Nanobody design against a Vulcanisaeta distributa transketolase C-terminal domain-containing protein

The target is a transketolase C-terminal domain-containing protein from Vulcanisaeta distributa.

Target sequence: MIRKIRDNVDKISRIEVRYAEDDPEAFIASYGCTARSALAAVKMLRRDGYKVGFLRLVTLWPFPENAIKNAMRGANTVIVPEMNAGYMANEFRMLGLNVVPIPKLGGEMPTPEEIYSVARGGVTS

Starting nanobody (VHH), numbered sequentially rather than by an antibody scheme: QVQLVESGGGLVQPGGSLRLSCAASGITGSIETMGWYRQAPGKQRELVARSTKDQPTNYADSVKGRFTISRDNDKSTVYLQMNSLKPEDTAVYYCNIIAMLGKIYIIIESWGQGTQVTVSS

Predicted structure:
């Protein structure tokens, strides 16, 4: 699928990046209401010695692939908690990243503990 | 409002030259990366040239030696000098900018509208 930049109105994307100064090998990428749980999980992982970065998509569309690549530098693993079947995880896969999805159907948010558990497994494997 | 204004595209014969420019306005932070991408009909958008502060310029292999990117940091403007143009260079050329806002946590990516370059006899 060709990603198109919409005419004139939606050519700007914003991301928030934290915990990236030491070039982590993995990021937890989130958006919307899951971002608070994702940040909490990153803090838990950091406390336990895992070098994991935090990435929040402030703008989902157009997908900010160049900003993401710039922020992730050499990292190749991204953990993607979301409250759907994995829609944003697919966007990261199209960038060629190693995606560890956490899809949550049924209206429940992933908890920080769930994200922590999956992310720890993903970065230690 | 963030705005990228592109100019310099057009129709040119093989072997000819064009100079593209892209001026950024409305960006309140520092511009880290400026560059040009292109998309030919039926193909994926590809990197042409990228200038990142304090790093060597990155060129696509297909344009090395023919295209030169330059930037005017004071005016937030990037240029693409295109020499020895070939029919294969026919595409819509897009300006792309990655900027850090005054806070170190927020990164903006912005695209221009594109300018058509057509190389044909």
């Amino acid at each position: 699928m060709i990603r198109k930049i919409r005419d004139n109105v939606d050519k700007i994307s914003r991301i928030e990046v934290r915990y990236a100064e030491d070039d982590p090998e993995a990021f937890i990428a989130s958006y919307g209401c899951t971002a608070r749980s994702a940040l909490a999980a990153v803090k838990m992982l950091r406390r336990d010695g895992y070098k994991v970065g935090f990435l929040r998509l402030v703008t989902l569309w157009p997908f900010p692939e160049n900003a993401i690549k710039n922020a992730m530098r050499g990292a190749n693993t991204v953990i993607v908690p979301e409250m759907n079947a994995g829609y944003m995880a697919n966007e990261f896969r199209m960038l060629g990243l190693n995606v560890v999805p956490i899809p949550k159907l049924g209206g429940e948010m992933p908890t920080p503990e769930e994200i922590y558990s999956v992310a720890r497994g993903g970065v230690t494997s | 409002q963030v705005q990228l204004v592109e100019s310099g595209g057009g129709l040119v014969q093989p072997g000819g030259s064009l100079r593209l420019s892209c001026a950024a306005s409305g960006i309140t932070g520092s511009i880290e990366t400026m560059g040009w991408y292109r998309q030919a009909p039926g193909k994926q958008r590809e990197l042409v040239a990228r200038s990142t502060k304090d790093q060597p310029t990155n060129y696509a292999d297909s344009v090395k030696g023919r295209f030169t990117i330059s930037r005017d940091n004071d005016k937030s403007t990037v240029y693409l000098q295109m020499n020895s143009l070939k029919p294969e260079d026919t595409a819509v050329y897009y300006c792309n900018i990655i900027a850090m806002l005054g806070k170190i946590y927020i990164i903006i990516e912005s695209w221009g509208q594109g300018t058509q370059v057509t190389v044909s006899s």

All structures and binding outcomes here are computed predictions, with no measured affinities behind them.

The first mutant combines T33R in CDR1 with I108T in CDR3. Predicted binding is improved, and this becomes the baseline. Binder Thr108 lies against target Arg14 as isoleucine did, and its small polar side chain may suit that charged neighbour better. Binder Arg33 only grazes target Asn66 and Asn70, where threonine grazed Asn70. Elsewhere, binder Ile107 gains contact with target Ala67 and Ala71, and binder Glu109 gains a hydrogen bond to the backbone of target Glu65. Neither mutation can be credited alone.

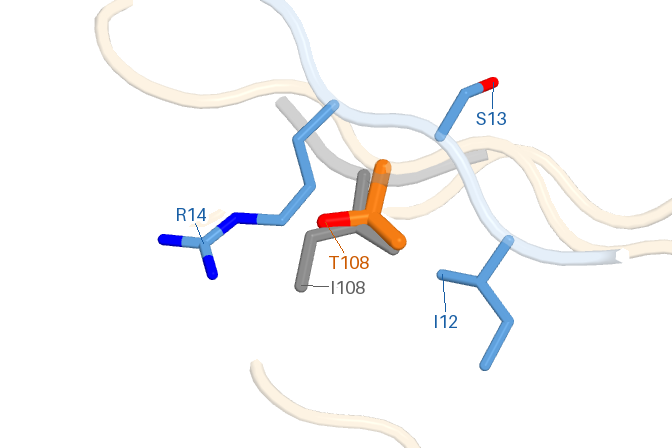
I108T beside target Ile12, Ser13 and Arg14, with the old side chain gray, the new one orange and target residues blue. Dashes in these pictures mark polar contacts in a single prediction; some don't hold up in repeat predictions, and the text doesn't count them.

With Y105R and E109Q, both in CDR3, predicted binding is greatly reduced. In the baseline, binder Tyr105 and Glu109 pair backbone to backbone with Val17 and Ser13 of a target strand. Glu109 also hydrogen-bonds to the target backbone at Glu65, Asn66 and Ala67, where a helix begins. The mutant has no reliable bound arrangement to compare, and it is dropped.

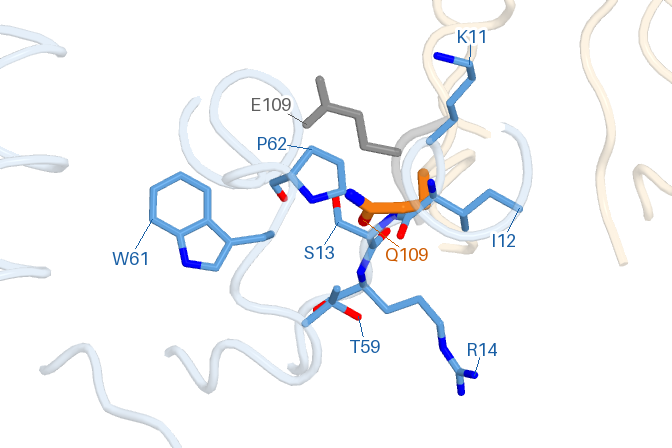
E109Q overlaid on the baseline pose, near target Lys11 to Arg14, Trp61 and Pro62.

E109Q alone also leaves predicted binding sharply reduced, with no dependable placement on the target. Backbone NH groups at the start of a helix often favor a negative side chain, so losing the charge may be costly, at least in this sequence background. The baseline stands.

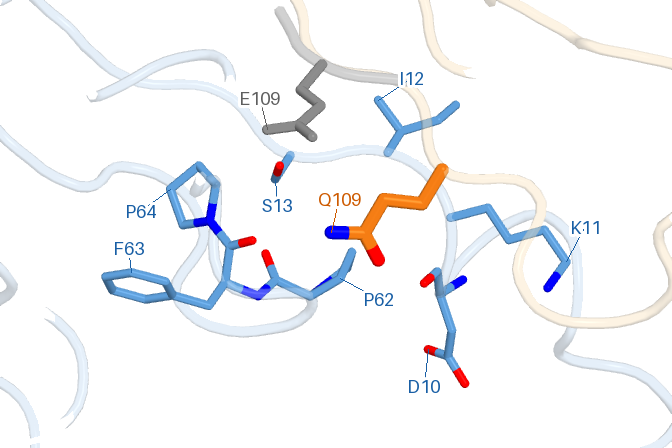
E109Q overlaid on the baseline pose, with target Asp10 to Ser13 and Pro62 to Pro64.

Next is I98L in CDR3, for which predicted binding is strongly reduced. Binder Ile98 rests on Asn66, Ala67 and Asn70 of the target helix. Leucine has the same size but branches farther from the backbone, so shape may matter here, although the mutant's position is too uncertain to show how. Ile98 stays.

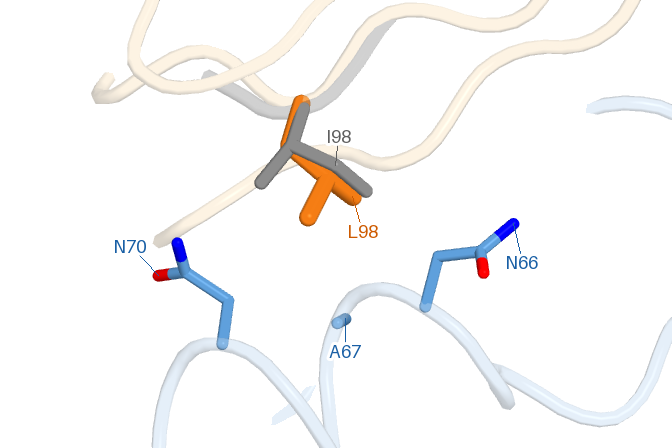
I98L superimposed on the baseline pose beside target Asn66, Ala67 and Asn70.

E109D shortens the acidic side chain, and predicted binding is greatly reduced. No convincing complex emerges. Aspartate keeps the charge but may be too short to lie along target Pro64 and reach the helix backbone while the main chain pairs with target Ser13. Charge alone appears insufficient, and the mutation is discarded.

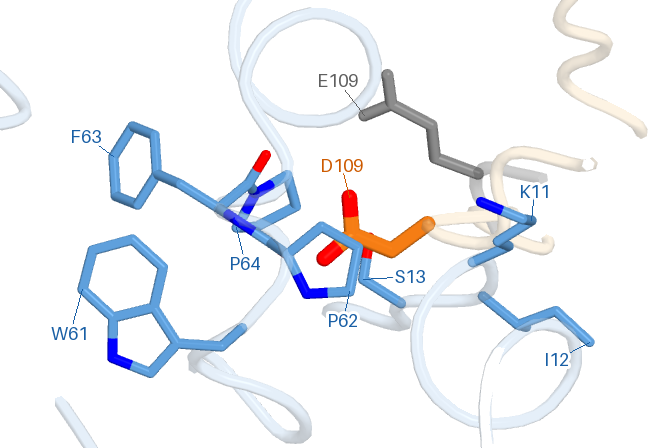
E109D overlaid on the baseline pose, with target Lys11 to Ser13 and Trp61 to Pro64.

For the CDR3 mutation I104Y, predicted binding is reduced by a wide margin. Binder Ile104 contacts target Ala20 in the baseline. A bulky aromatic ring may not fit there, but the mutant cannot be placed well enough to confirm a clash. The baseline keeps isoleucine.

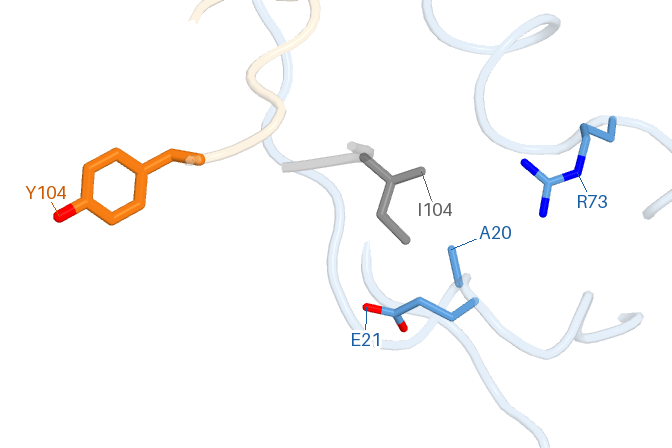
I104Y superimposed on the baseline pose near target Ala20, Glu21 and Arg73.

A mutant carrying N96M, M100G, I106Y and I107L, all in CDR3, has greatly reduced predicted binding. In the baseline, binder Asn96 and Met100 only brush target Asn66 and Asn70, respectively. Binder Ile106 lies on target Glu16, while binder Ile107 pairs with the backbone of target Ile15 and nestles among Ile15, Val17, Ala67 and Ala71. The mutant yields no trustworthy pose, and the loss cannot be assigned to any single mutation. None is kept.

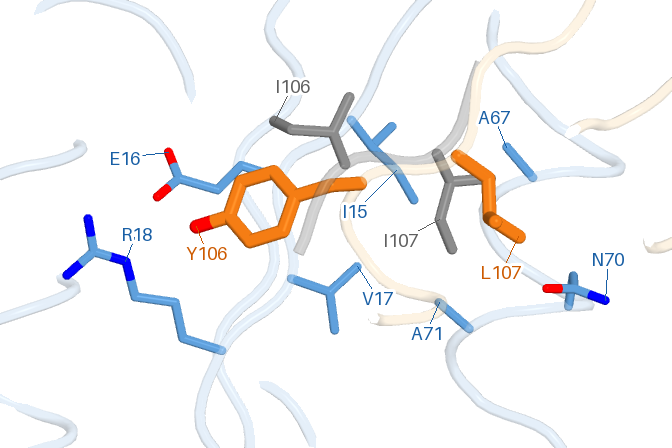
I107L and I106Y overlaid on the baseline pose, with target Ile15 to Arg18, Ala67, Asn70 and Ala71.

L101D, also in CDR3, gives improved predicted binding and joins the baseline. Neither leucine nor aspartate holds a lasting contact with the target, so the contacts do not explain the gain. An indirect effect on the loop, from replacing a hydrophobic side chain with a charged one, is possible.

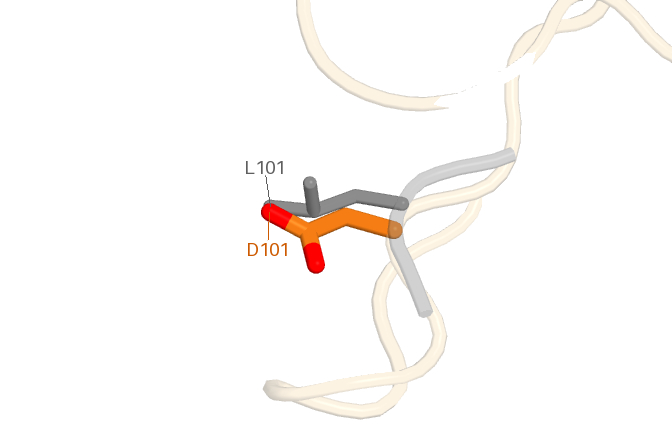
L101D, with no target residue near enough to be drawn.

When I98S and Y105E are made together, predicted binding is reduced. Binder Ser98 loses the contacts isoleucine made with target Asn66, Ala67 and Asn70. Binder Glu105 keeps the backbone bond to target Val17 but loses tyrosine's packing against target Arg18, and forms no salt bridge despite the opposite charges. The nanobody shifts, bringing its Tyr37 against target Asn66 and its Ile104 against target Glu16 and Arg18. Lost packing at either mutated site could be responsible, and both mutations are dropped.

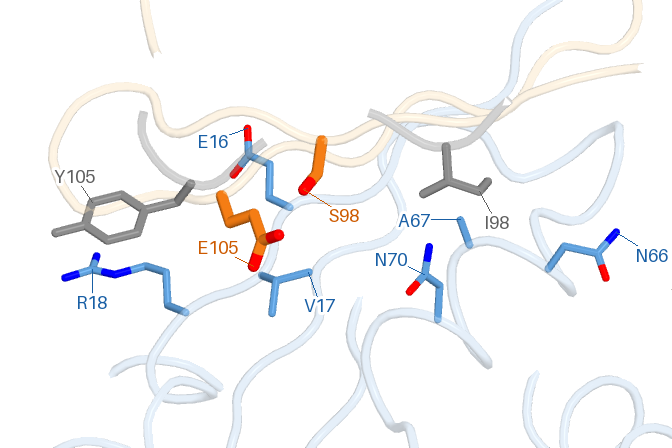
Y105E and I98S with target Glu16 to Arg18, Asn66, Ala67 and Asn70.

The next mutant combines the reversion R33T with M100I, Y105R and E109Q. Predicted binding is improved, and all four enter the baseline. Binder Gln109 keeps the pairing with target Ser13 and the contact with Pro64. Its hydrogen bonds to the target backbone now take in Phe63 and Glu65 as well as Asn66 and Ala67, plausibly because an amide can both donate and accept. Glutamate's bond to the side chain of target Asn66 is gone, but binder Asn96 now bonds to that residue. Binder Arg105 retains tyrosine's contacts with target Val17 and Arg18, although it brings like charges together. Binder Thr33 touches target Asn70 more lightly than arginine did, and binder Ile100 just reaches it, where methionine had no steady contact.

Y105R and E109Q were strongly disfavored earlier, alongside binder Arg33, Met100 and Leu101. Their effect therefore seems to depend on one or more of those positions, though no mutant shows which.

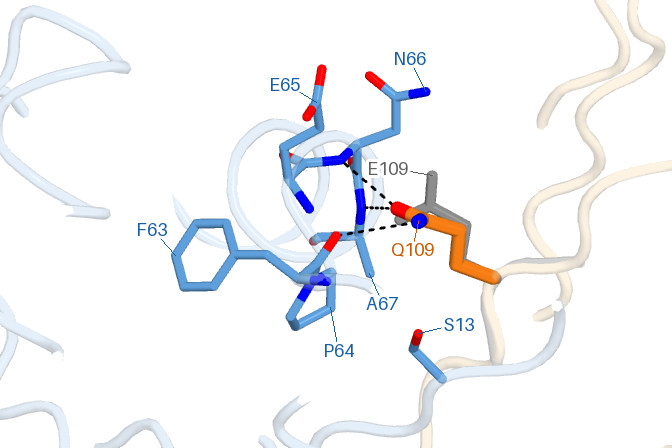
E109Q with target Ser13 and Phe63 to Ala67.

With S110R in CDR3, predicted binding is reduced. Binder Ser110 scarcely meets target Lys11 and Ile12, whereas arginine lies against both, and binder Arg45 gains a salt bridge to target Glu65. These added contacts do not account for the loss, though positive charge beside target Lys11 may contribute. Ser110 is retained.

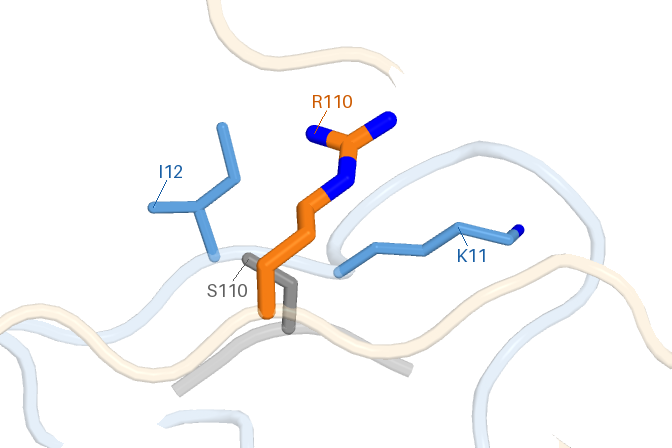
S110R beside target Lys11 and Ile12.

Making I98S, I100T, R105S and T108G together leaves predicted binding greatly reduced, and the baseline holds. The mutant has no well-defined position on the target. The replaced side chains had supported both parts of the site: binder Ile98 and, lightly, Ile100 met the target helix, binder Arg105 lay along target Arg18, and binder Thr108 touched and hydrogen-bonded to target Arg14. Smaller residues probably give up much of this, and glycine may loosen the paired strand, but the effects cannot be separated.

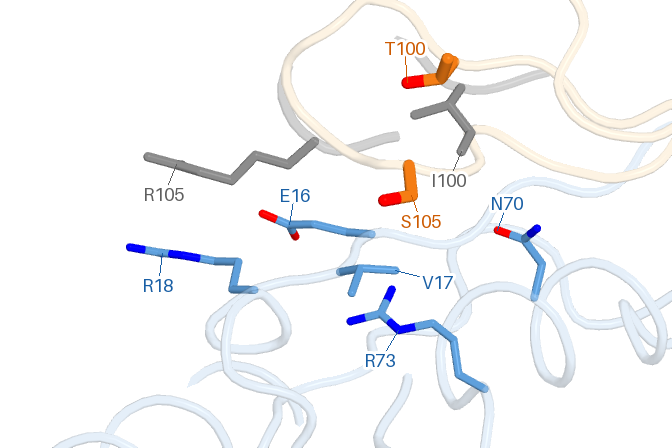
R105S and I100T overlaid on the baseline pose, with target Glu16 to Arg18, Asn70 and Arg73.

I107L on its own gives reduced predicted binding. Leucine preserves the backbone bond to target Ile15 and the packing with Ile15, Val17, Ala67 and Ala71. It also reaches target Asn70, to which binder Thr33 gains a hydrogen bond. No lost contact explains the result. Isoleucine, which stays, may fit more snugly or favor the strand conformation through its beta branch.

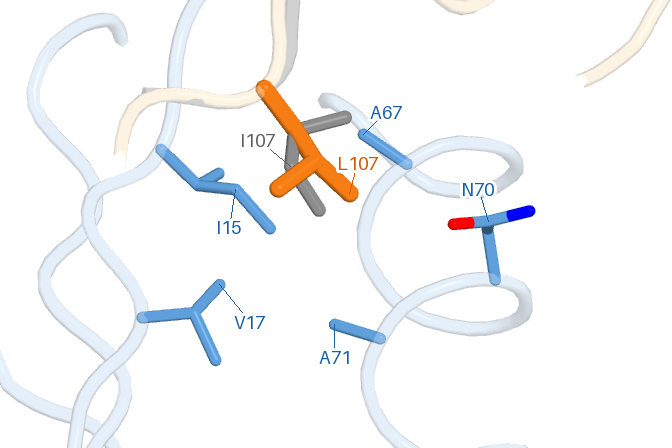
I107L among target Ile15, Val17, Ala67, Asn70 and Ala71.

For Q109Y, predicted binding is sharply reduced, and no credible bound pose remains. A rigid tyrosine ring probably cannot occupy the space by target Pro64 while reproducing glutamine's hydrogen bonds to the surrounding target backbone. The baseline keeps Gln109.

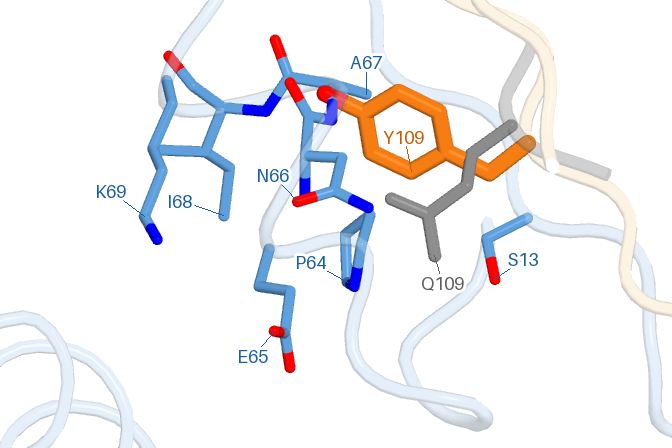
Q109Y superimposed on the baseline pose, with target Ser13 and Pro64 to Lys69.

N96D is paired with I107L, and predicted binding is greatly reduced. The mutant's placement is uncertain, and it is not kept. In the baseline, binder Asn96 hydrogen-bonds to target Asn66, and binder Ile107 bridges the target's strand and helix. The drop exceeds that of I107L alone, suggesting that N96D adds a penalty, perhaps by exchanging a hydrogen-bond donor for a negative charge.

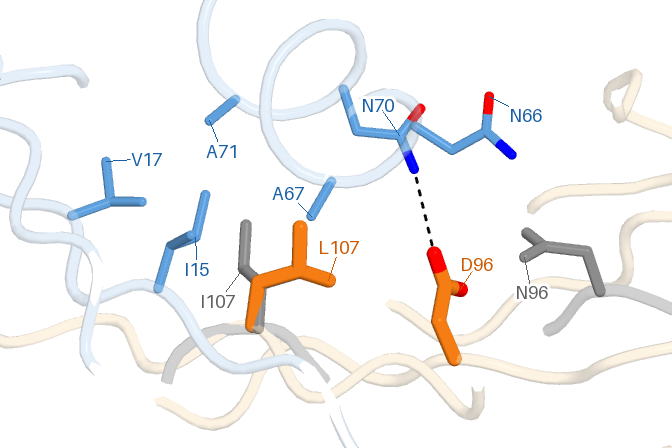
I107L and N96D with target Ile15, Val17, Asn66, Ala67, Asn70 and Ala71.

The best design overall is the baseline reached with R33T, M100I, Y105R and E109Q. It differs from the start by M100I, L101D, Y105R, I108T and E109Q. Its predicted binding is greatly improved over the start, and its interface is modelled with confidence.

Final sequence: QVQLVESGGGLVQPGGSLRLSCAASGITGSIETMGWYRQAPGKQRELVARSTKDQPTNYADSVKGRFTISRDNDKSTVYLQMNSLKPEDTAVYYCNIIAIDGKIRIITQSWGQGTQVTVSS

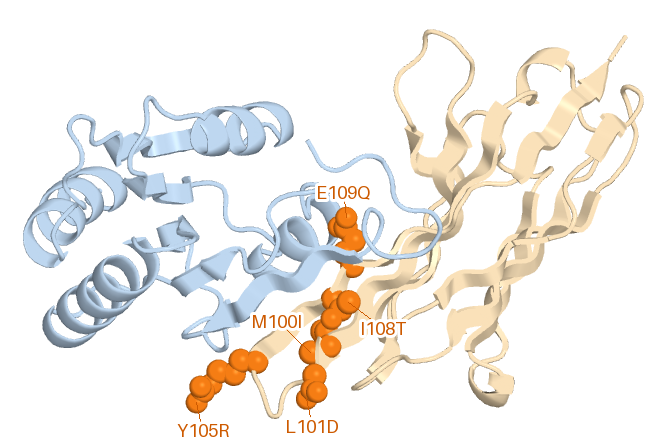
The whole final complex, with the target pale blue, the binder pale orange and side chains that differ from the start as orange spheres.

The predictions favor a binder that lays a strand alongside the target's, with the backbones of binder residues 105, 107, 109 and 111 bonded to target Val17, Ile15, Ser13 and Lys11. They favor isoleucine at binder position 107, in the hydrophobic patch between strand and helix, and at 98, against the helix. Position 109 suits a long polar side chain that reaches the backbone at the helix start: glutamate in the earlier background, or glutamine in the final one. Binder Tyr37 and Asn96 supply hydrogen bonds to target Asn66. The preferred designs also have Thr108 beside target Arg14, a side chain at 105 large enough to lie along target Arg18, and Asp101 off the interface.

The predictions disfavor leucine at binder position 98 or 107, aspartate or tyrosine at 109, tyrosine at 104, arginine at 110 and probably aspartate at 96, as well as shrinking several contact residues at once.